# Nanobody substitutions against an alpha/beta hydrolase

The starting design was a 113-residue nanobody (VHH) that sat against an alpha/beta hydrolase with all three CDR loops and part of its framework. All structures and binding effects described here were computed, and none was measured.

Target sequence: MSILNVLISRDQLVVAVDTLAEDALTGSHSAGAKMLLIPQHNVLLATRGGAQFFLKIYELVLQASFRADFSIEKLSAEMGSVMDQLWPNYERAAAEADLPIEQLGTEIILGGWSSGSGRMMATAYAKSDSRCPTTVQPIGGQFASPGDPLKGVAPSMLQADLMTAGRLQAHYLNEQMGRQVAGGRLLIGFLQQGQAVVKDLGPI

Starting binder sequence: EVQLVESGGGVVQPGGSLRLSCVASRIFSSGDVMAWYRQTPGNQRDWLATITYGGITQYADSVKGRFTVSRDNAKNTVYLQMNSLRPEDTALYYCRDQRFSYWGQGTLVTVSS

Modelled complex:
Amino acid sequence: MSILNVLISRDQLVVAVDTLAEDALTGSHSAGAKMLLIPQHNVLLATRGGAQFFLKIYELVLQASFRADFSIEKLSAEMGSVMDQLWPNYERAAAEADLPIEQLGTEIILGGWSSGSGRMMATAYAKSDSRCPTTVQPIGGQFASPGDPLKGVAPSMLQADLMTAGRLQAHYLNEQMGRQVAGGRLLIGFLQQGQAVVKDLGPI
Amino acid sequence: EVQLVESGGGVVQPGGSLRLSCVASRIFSSGDVMAWYRQTPGNQRDWLATITYGGITQYADSVKGRFTVSRDNAKNTVYLQMNSLRPEDTALYYCRDQRFSYWGQGTLVTVSS
């Protein structure tokens, strides 16, 4: 499991993730990379769920970022189809490793500055099995996974408020699962035109 | 623990309609993706429809134009309106929380003359 909190305005994007990783076979905890940048294009990728699928997606996006026709718009339009094409191989590899197929579900946030429209863009992608197409959700304000613990909490990009939200989300997931499935530290990615920063806000 | 409870299944003649409901024990929010599946004996569960919190929908070709997924976020409920039912639509129908991979226990739909 993991948490995601995405806040977007015309000019700014904030994405918050936790750092707790859990080994799917042993339950052992470690720290995981759940947010990666392509800074020369002002692009951010973040994930909740299966780390291996996220890393494969990041690899492909990074390779694509060397092409002259790279843009956040084109990438956003193509990501869902790419995820659908890659999922069967990922699912097969997981089955061969005796990983639970029902736990492979992966959410990906793609965010970045669009020079063509002069605004920040963000899209959420969700894939959970080979039979269901990747779900594509453009983000226009706030996207939270889980969002339940943030109902009635006003969205805020202030770092203290992001910490409060992250703690609510992690507590909610850990209560729902009866074990620690979210935690460690809260990382935020902050994007605006000409700037991409990742910051560690401390323990949650 | 999150629970999903389907209801509204039953016996109906070909060409008839049914509306299925799925009530979640959790509050829906902007990240939620809910789906309907169905299963016949001896087969895998087949995906039918997906709906996001904001109402974006996708449908399998086999049900497009006949089935409509909708949601009432205030009631934490997702619906499947099934029209022009055919005998091949006979199955156990499941609601799924795609984000957390929770399944309901299913509701049986039988389409027979």
């Amino acid at each position: 499991m993991s948490i995601l909190n995405v806040l977007i305005s015309r000019d700014q994007l904030v994405v918050a993730v936790d750092t707790l990783a859990e080994d799917a076979l042993t339950g052992s905890h470690s720290a995981g990379a759940k947010m990666l940048l392509i800074p020369q294009h002002n692009v951010l990728l973040a994930t909740r769920g299966g780390a291996q699928f996220f890393l494969k997606i990041y690899e492909l996006v990074l390779q694509a970022s060397f092409r002259a026709d790279f843009s956040i718009e084109k990438l956003s339009a193509e990501m869902g189809s790419v995820m659908d094409q890659l999922w069967p191989n990922y699912e097969r590899a997981a089955a061969e490793a005796d990983l639970p197929i029902e736990q492979l579900g992966t959410e990906i946030i793609l965010g970045g500055w669009s020079s063509g429209s002069g605004r920040m863009m963000a899209t959420a992608y969700a894939k959970s099995d080979s039979r269901c197409p990747t779900t594509v959700q453009p983000i226009g304000g706030q996207f939270a996974s889980p969002g339940d613990p943030l109902k009635g909490v006003a969205p805020s990009m202030l770092q203290a408020d992001l910490m409060t939200a992250g703690r609510l989300q992690a507590h909610y997931l850990n209560e729902q699962m009866g074990r620690q499935v979210a935690g460690g530290r809260l990382l935020i990615g902050f994007l605006q035109q000409g700037q991409a920063v990742v910051k560690d806000l401390g323990p949650i | 623990e999150v629970q999903l409870v389907e209801s509204g299944g039953g016996v109906v003649q070909p060409g008839g309609s049914l509306r299925l409901s799925c009530v979640a024990s959790r509050i829906f929010s902007s990240g939620d993706v809910m789906a309907w599946y169905r299963q016949t004996p001896g087969n895998q569960r087949d995906w039918l429809a997906t709906i996001t919190y904001g109402g974006i929908t996708q449908y399998a070709d086999s049900v497009k134009g006949r089935f409509t997924v909708s949601r009432d976020n205030a009631k934490n409920t997702v619906y499947l309106q099934m029209n022009s039912l055919r005998p091949e639509d006979t199955a156990l129908y499941y609601c799924r929380d795609q984000r957390f991979s929770y399944w309901g226990q299913g509701t049986l739909v039988t389409v027979s003359s």

Numbering is sequential along each chain, and target residues are always marked as such.

CDR1 relied on hydrogen bonds involving the backbone, reaching target Q142, A144, G147, D148 and K151. V33 and T52 rested on a target strand at T135 and Q137. In CDR3, R96 formed salt bridges with target E102 and D129, R99 lay near target R48, and F100 leaned on target M1 and L173. Framework residues Y37, R45 and W47 met the target loop from D129 to P133.

## CDR2 and the flanking loops

Trial 1. With V33P+Y53H, the modelled complex seemed more tightly bound than the starting one. V33 had touched only target T135, whereas P33 also reached target A126. H53, like the tyrosine before it, only grazed target Q137. The pose shifted: I27 moved from target K151 onto the hydrophobic target residues L173 and M177, and T50 settled against target T135. Proline's compact, rigid ring may have suited the strand surface, but the two substitutions were not tested separately. Both were carried forward.

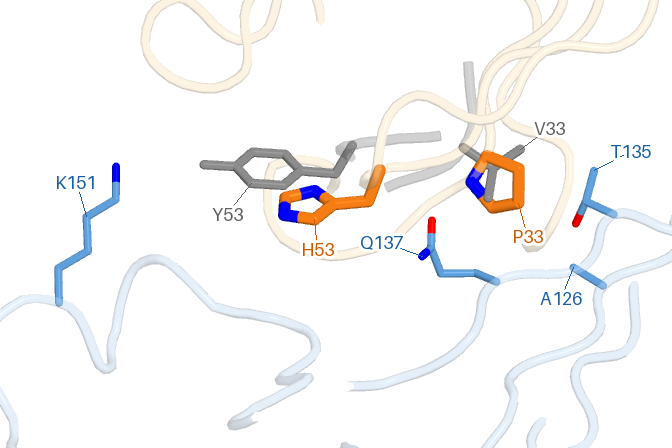
V33P+Y53H beside target A126, T135 and Q137, with old side chains in gray, new ones in orange and target residues in blue. Dashes in these pictures mark polar contacts in a single prediction; the text follows the consensus of the predictions, so the two can differ.

Trial 2. For T52I+F100E against the target, the prediction was strongly unfavorable. T52 had both touched and hydrogen-bonded to target Q137, and F100 had rested on target M1. The variant could not be placed reliably, so its contacts were unknown. Isoleucine lacks threonine's hydroxyl, and glutamate would bring a charge to a greasy patch, so either could have been responsible. The pair was dropped.

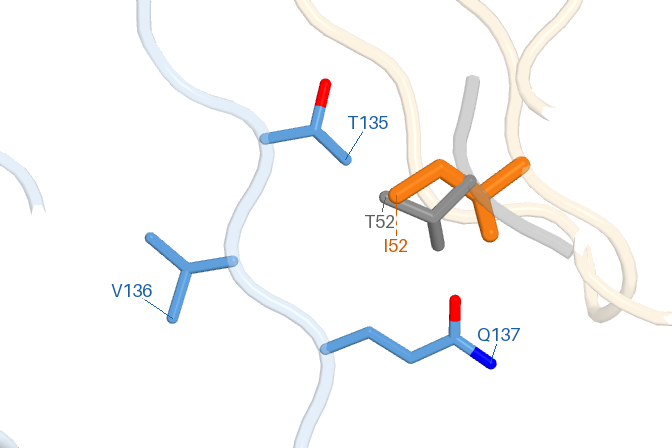
T52I beside target T135, V136 and Q137.

Trial 3. For G54T+Y102F, the direction of predicted binding was downward. The backbone of G54 had hydrogen-bonded to target Q137, which T54 merely brushed. Y102 had lain against target M1, while F102 found no lasting partner. F100 gained target L173, but R26 lost a salt bridge to target D148 and I56 left target Q137. Glycine may have allowed a turn that a branched residue could not easily adopt. Neither substitution was kept.

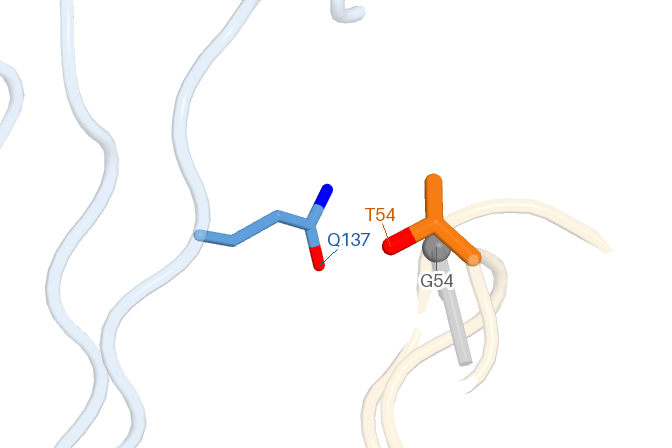
G54T beside target Q137.

Trial 4. S30T+T52Q in the binder was expected to lower affinity sharply. S30 had hydrogen-bonded to the backbone of target A144 and G147, and T52 to target Q137. No dependable pose emerged for the variant, which was discarded. Both replacements were polar but larger, suggesting that polarity alone was not enough at one or both sites.

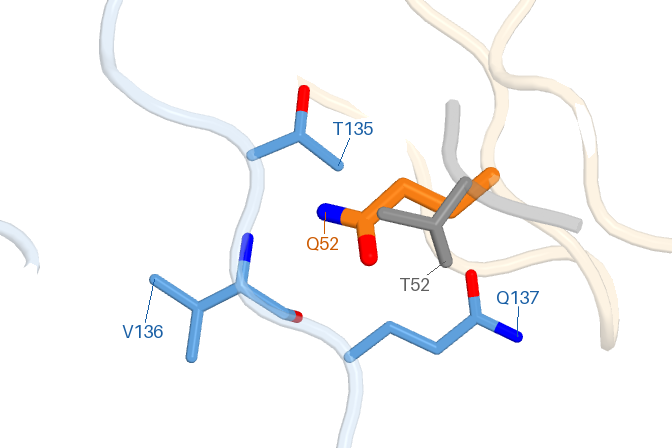
T52Q with target T135, V136 and Q137.

Trial 5. From what the model said, D32L+T50D likely diminished binding greatly. D32 had been at the edge of contact with target S145, and T50 had rested on target T135. Again the variant's placement was too uncertain to read. Leucine removed a charge, and aspartate introduced one where it might have been costly to shield from water. The best design so far remained that of trial 1.

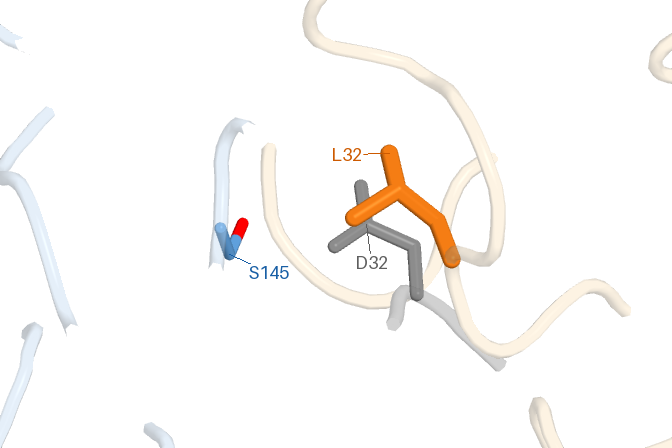
D32L near target S145, with the variant laid onto the earlier design's pose.

Trial 6. G55F+S101R was predicted to be unfavorable for binding. F55 made no more of target Q137 than glycine had. S101 had hydrogen-bonded to the backbone of target E102. The longer R101 bonded instead to the backbone of target I101 and S128 and spread over target E102 and Q103, while R96 lost its hydrogen bond to target S128. The two arginines may have competed for one site. The pair was set aside.

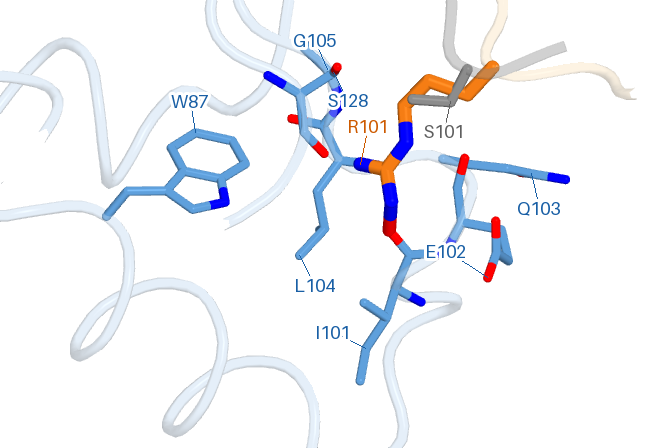
S101R among target I101, E102, Q103 and S128.

Trial 7. With I56L+Y102R, the modelled complex seemed far more loosely bound. L56 lay on target Q137 as isoleucine had, but R102 did not hold the tyrosine's contact with target M1. D46 gained a salt bridge to target R131, while R26 lost its own to target D148, I27 left target L173, and T52 lost its hydrogen bond to target Q137. These scattered losses suggested a disturbance beyond the substituted sites, and neither change was retained.

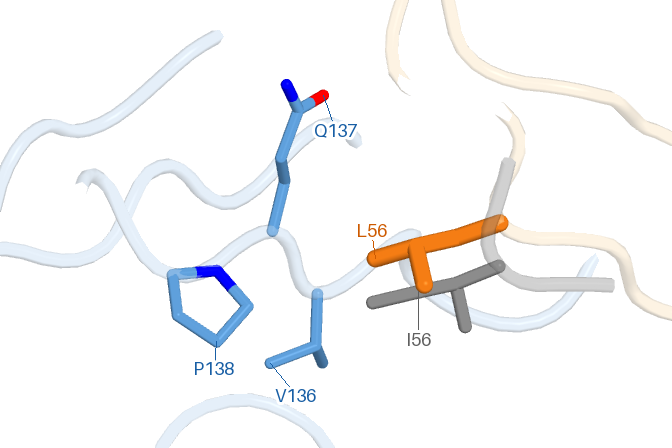
I56L beside target V136, Q137 and P138.

## CDR3 near target R48

Trial 8. For R99F+F100Y against the target, the prediction was favorable. R99 had hydrogen-bonded to target S145, but it also held a positive charge close to target R48. F99 lay across target R48, G49, G105, T106 and E107. Y100 kept the phenylalanine's contact with target M1 and added a hydrogen bond to target R48, which also gained a salt bridge from D32. Q98 lost a hydrogen bond to target S128.

An uncharged ring plausibly relieved repulsion and left the target arginine open to better partners, although the share due to each substitution was unknown. Both joined V33P+Y53H in the best design so far.

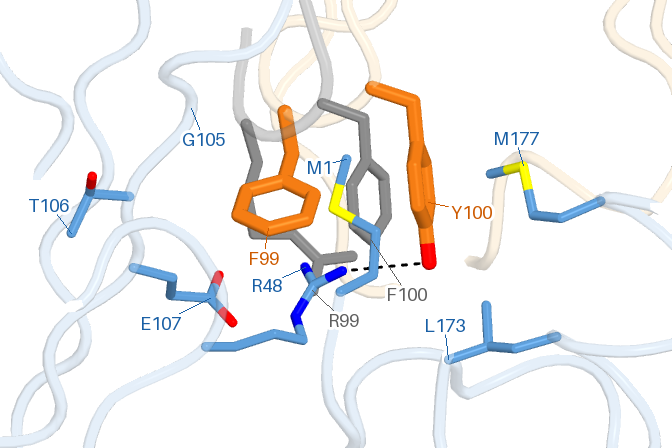
R99F+F100Y among target M1, R48, G105, T106 and E107.

## CDR1 with sites in CDR2 and CDR3

Trial 9. For S29N+Q98K, predicted binding moved downward. S29 had scarcely reached target D148, whereas N29 hydrogen-bonded to target S145 and the backbone of target G147. K98 kept the glutamine's backbone bond to target S128 and extended to target C132, P133 and T135. Meanwhile, W47 came off target R131 and F99 off target T106. Given the gains, the contacts did not clearly explain the decline. The pair was dropped.

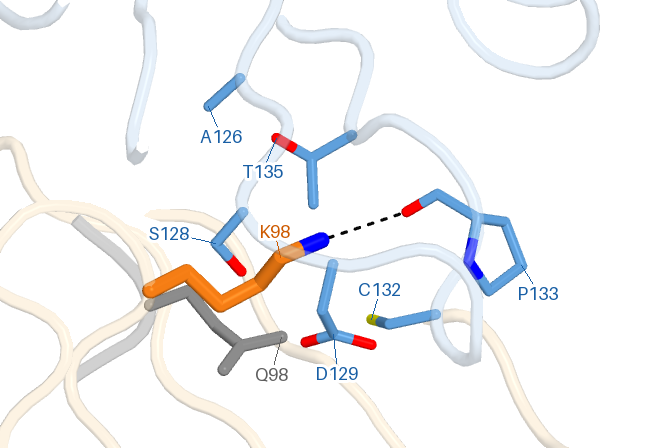
Q98K among target S128, C132, P133 and T135.

Trial 10. S29N+G31Y was expected to leave affinity about where it was. N29 repeated its contacts from trial 9. G31 had only skimmed target F143 and A144, while Y31 covered target Q142, F143, A144 and G147 and bonded to the backbone of target Q142. However, R96 lost its salt bridge to target E102, and D32 came near the like charge of target E107. Gains and losses may have cancelled, and the trial 8 design stayed in place.

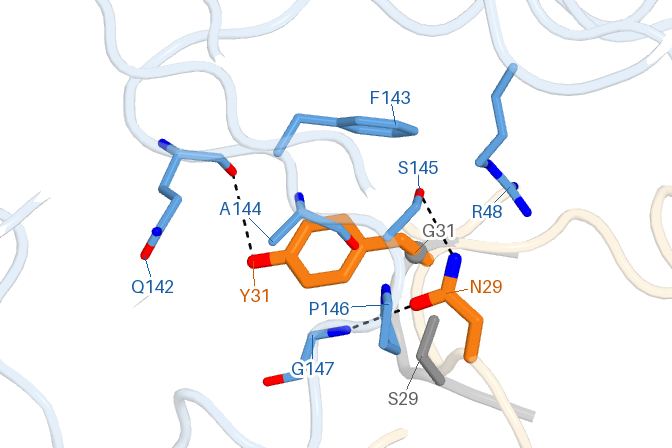
S29N+G31Y along the target segment from Q142 to G147.

Trial 11. According to the model, F28P+G54E likely diminished binding. F28 had made glancing contact with target Y172, and P28 was similarly marginal against target P146, Y172 and L173. E54 leaned on target Q137 without the glycine's backbone hydrogen bond, echoing trial 3. R96 also lost its salt bridge to target E102. Either lost interaction could have mattered, and neither substitution was kept.

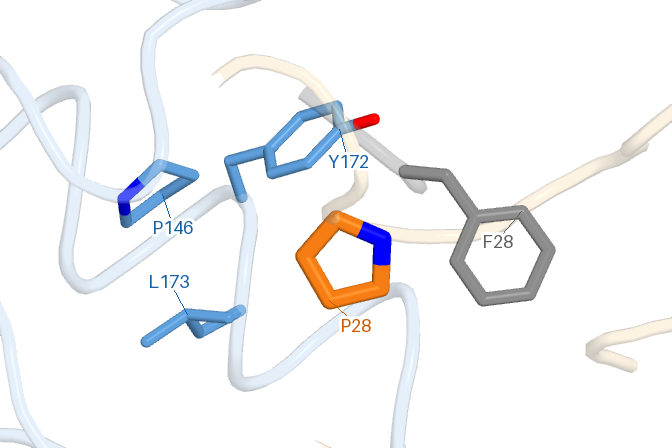
F28P near target P146, Y172 and L173.

Trial 12. G31S+R96S was computed to be unfavorable for binding. S31 added a hydrogen bond to the backbone of target A144 and contact with target S145. S96 had no stable partner, giving up the arginine's salt bridges to target E102 and D129 and its hydrogen bond to target S128. That loss probably outweighed both the CDR1 gain and any relief of repulsion from target R131. The pair was discarded.

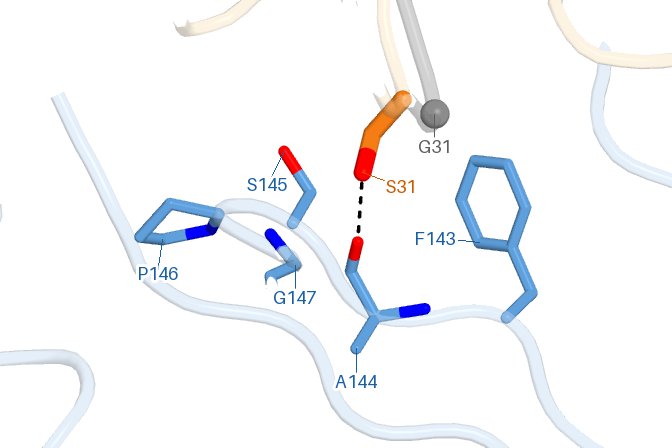
G31S beside target F143, A144 and S145.

Trial 13. With G31Y+S101G, the modelled complex seemed more tightly bound. Y31 again covered target Q142, F143, A144 and G147, and S29 gained a hydrogen bond to the backbone of target A144. G101 gave up the serine's hydrogen bond and most of its contact with target E102. R96 lost its salt bridge to target D129 but kept the one to target E102.

Because G31Y had brought no net gain alongside S29N, its value seemed to depend on its partner. Glycine's flexibility may also have helped CDR3 settle. Both substitutions entered the best design so far.

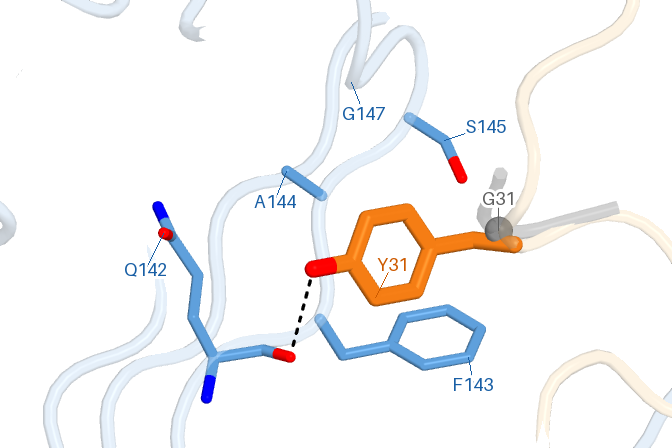
G31Y beside target Q142, F143, A144 and G147.

## Target Q137 and the helix around target M177

Trial 14. For G54N+Y100W against the target, the prediction was strongly unfavorable. W100 kept the tyrosine's contacts with target M1 and M177 and added target L173. N54 bonded to the backbone of target P138, and the backbone bond to target Q137 passed from position 54 to H53. I56 left target Q137, while I27 and S29 lost hydrogen bonds to target Y172 and G147, respectively. The larger ring may have displaced CDR1, or asparagine may have strained the CDR2 turn. Neither was retained.

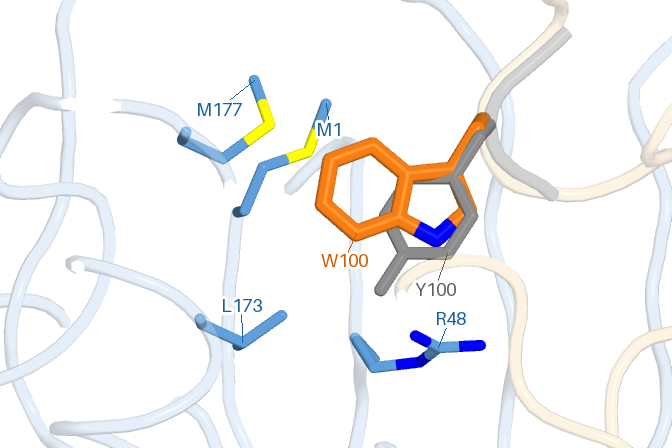
Y100W among target M1, R48, L173 and M177.

Trial 15. For I27R+T52D, the direction of predicted binding was steeply downward. I27 had rested on target Q176 and M177 with a backbone bond to target Y172, but R27 hardly engaged that helix. D52 stayed on target T135 and lost the threonine's hold on target Q137. Y31 exchanged its bond to target Q142 for one to target D148, and S29 lost its bonds to target A144 and G147. A charged side chain appeared poorly suited to one or both sites, and the pair was dropped.

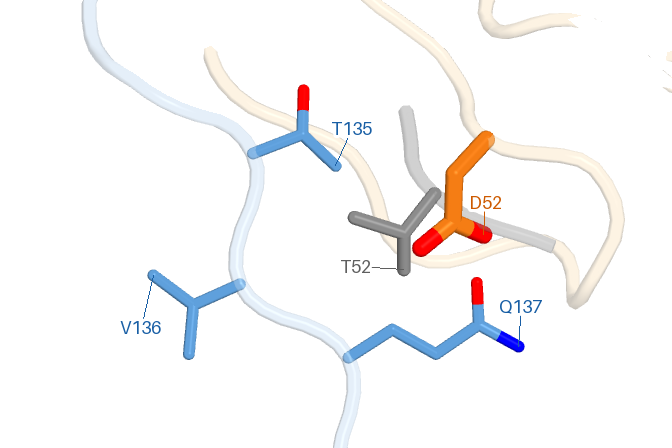
T52D beside target T135, V136 and Q137.

## The whole interface

The best design overall came from trial 13 and carried G31Y+V33P+Y53H+R99F+F100Y+S101G. Its interface was modelled with confidence, and its predicted binding was far better than that of the starting design.

Final binder sequence: EVQLVESGGGVVQPGGSLRLSCVASRIFSSYDPMAWYRQTPGNQRDWLATITHGGITQYADSVKGRFTVSRDNAKNTVYLQMNSLRPEDTALYYCRDQFYGYWGQGTLVTVSS

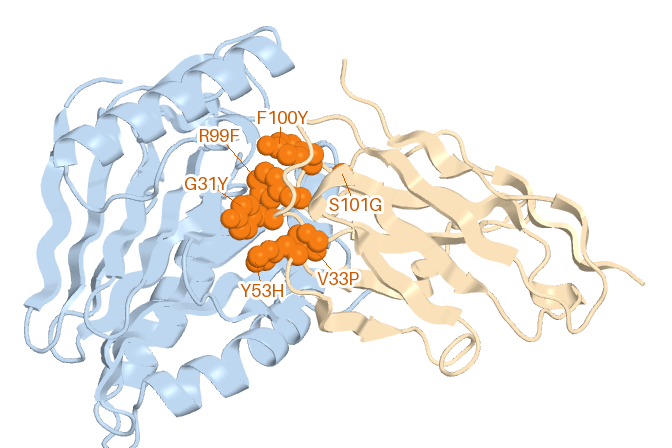
The final complex, with the target in pale blue, the binder in pale orange and side chains that differ from the start as orange spheres.

The predictions favored rings at several sites, each introduced as part of a pair: Y31 along target Q142 to G147, P33 on target A126 and T135, an uncharged F99 beside target R48, and Y100 on target M1 and M177. They also favored complementary charges, with D32 facing target R48 and R96 facing target E102. Hydrophobic I27 held the target helix, and small, polar S29 bonded to the target backbone. Around target Q137, the preferred set was a hydroxyl-bearing T52, a flexible G54 and an aliphatic I56, while framework Y37, R45 and W47 held the neighboring target loop.

The predictions argued against replacing T52 or G54, since every pair that did so fared worse. Pairs that shortened R96, put a charge at 27, 50, 100, 101 or 102, or enlarged position 100 to tryptophan were also disfavored. Extra contacts alone were a poor guide, because they often came at the expense of existing hydrogen bonds and salt bridges.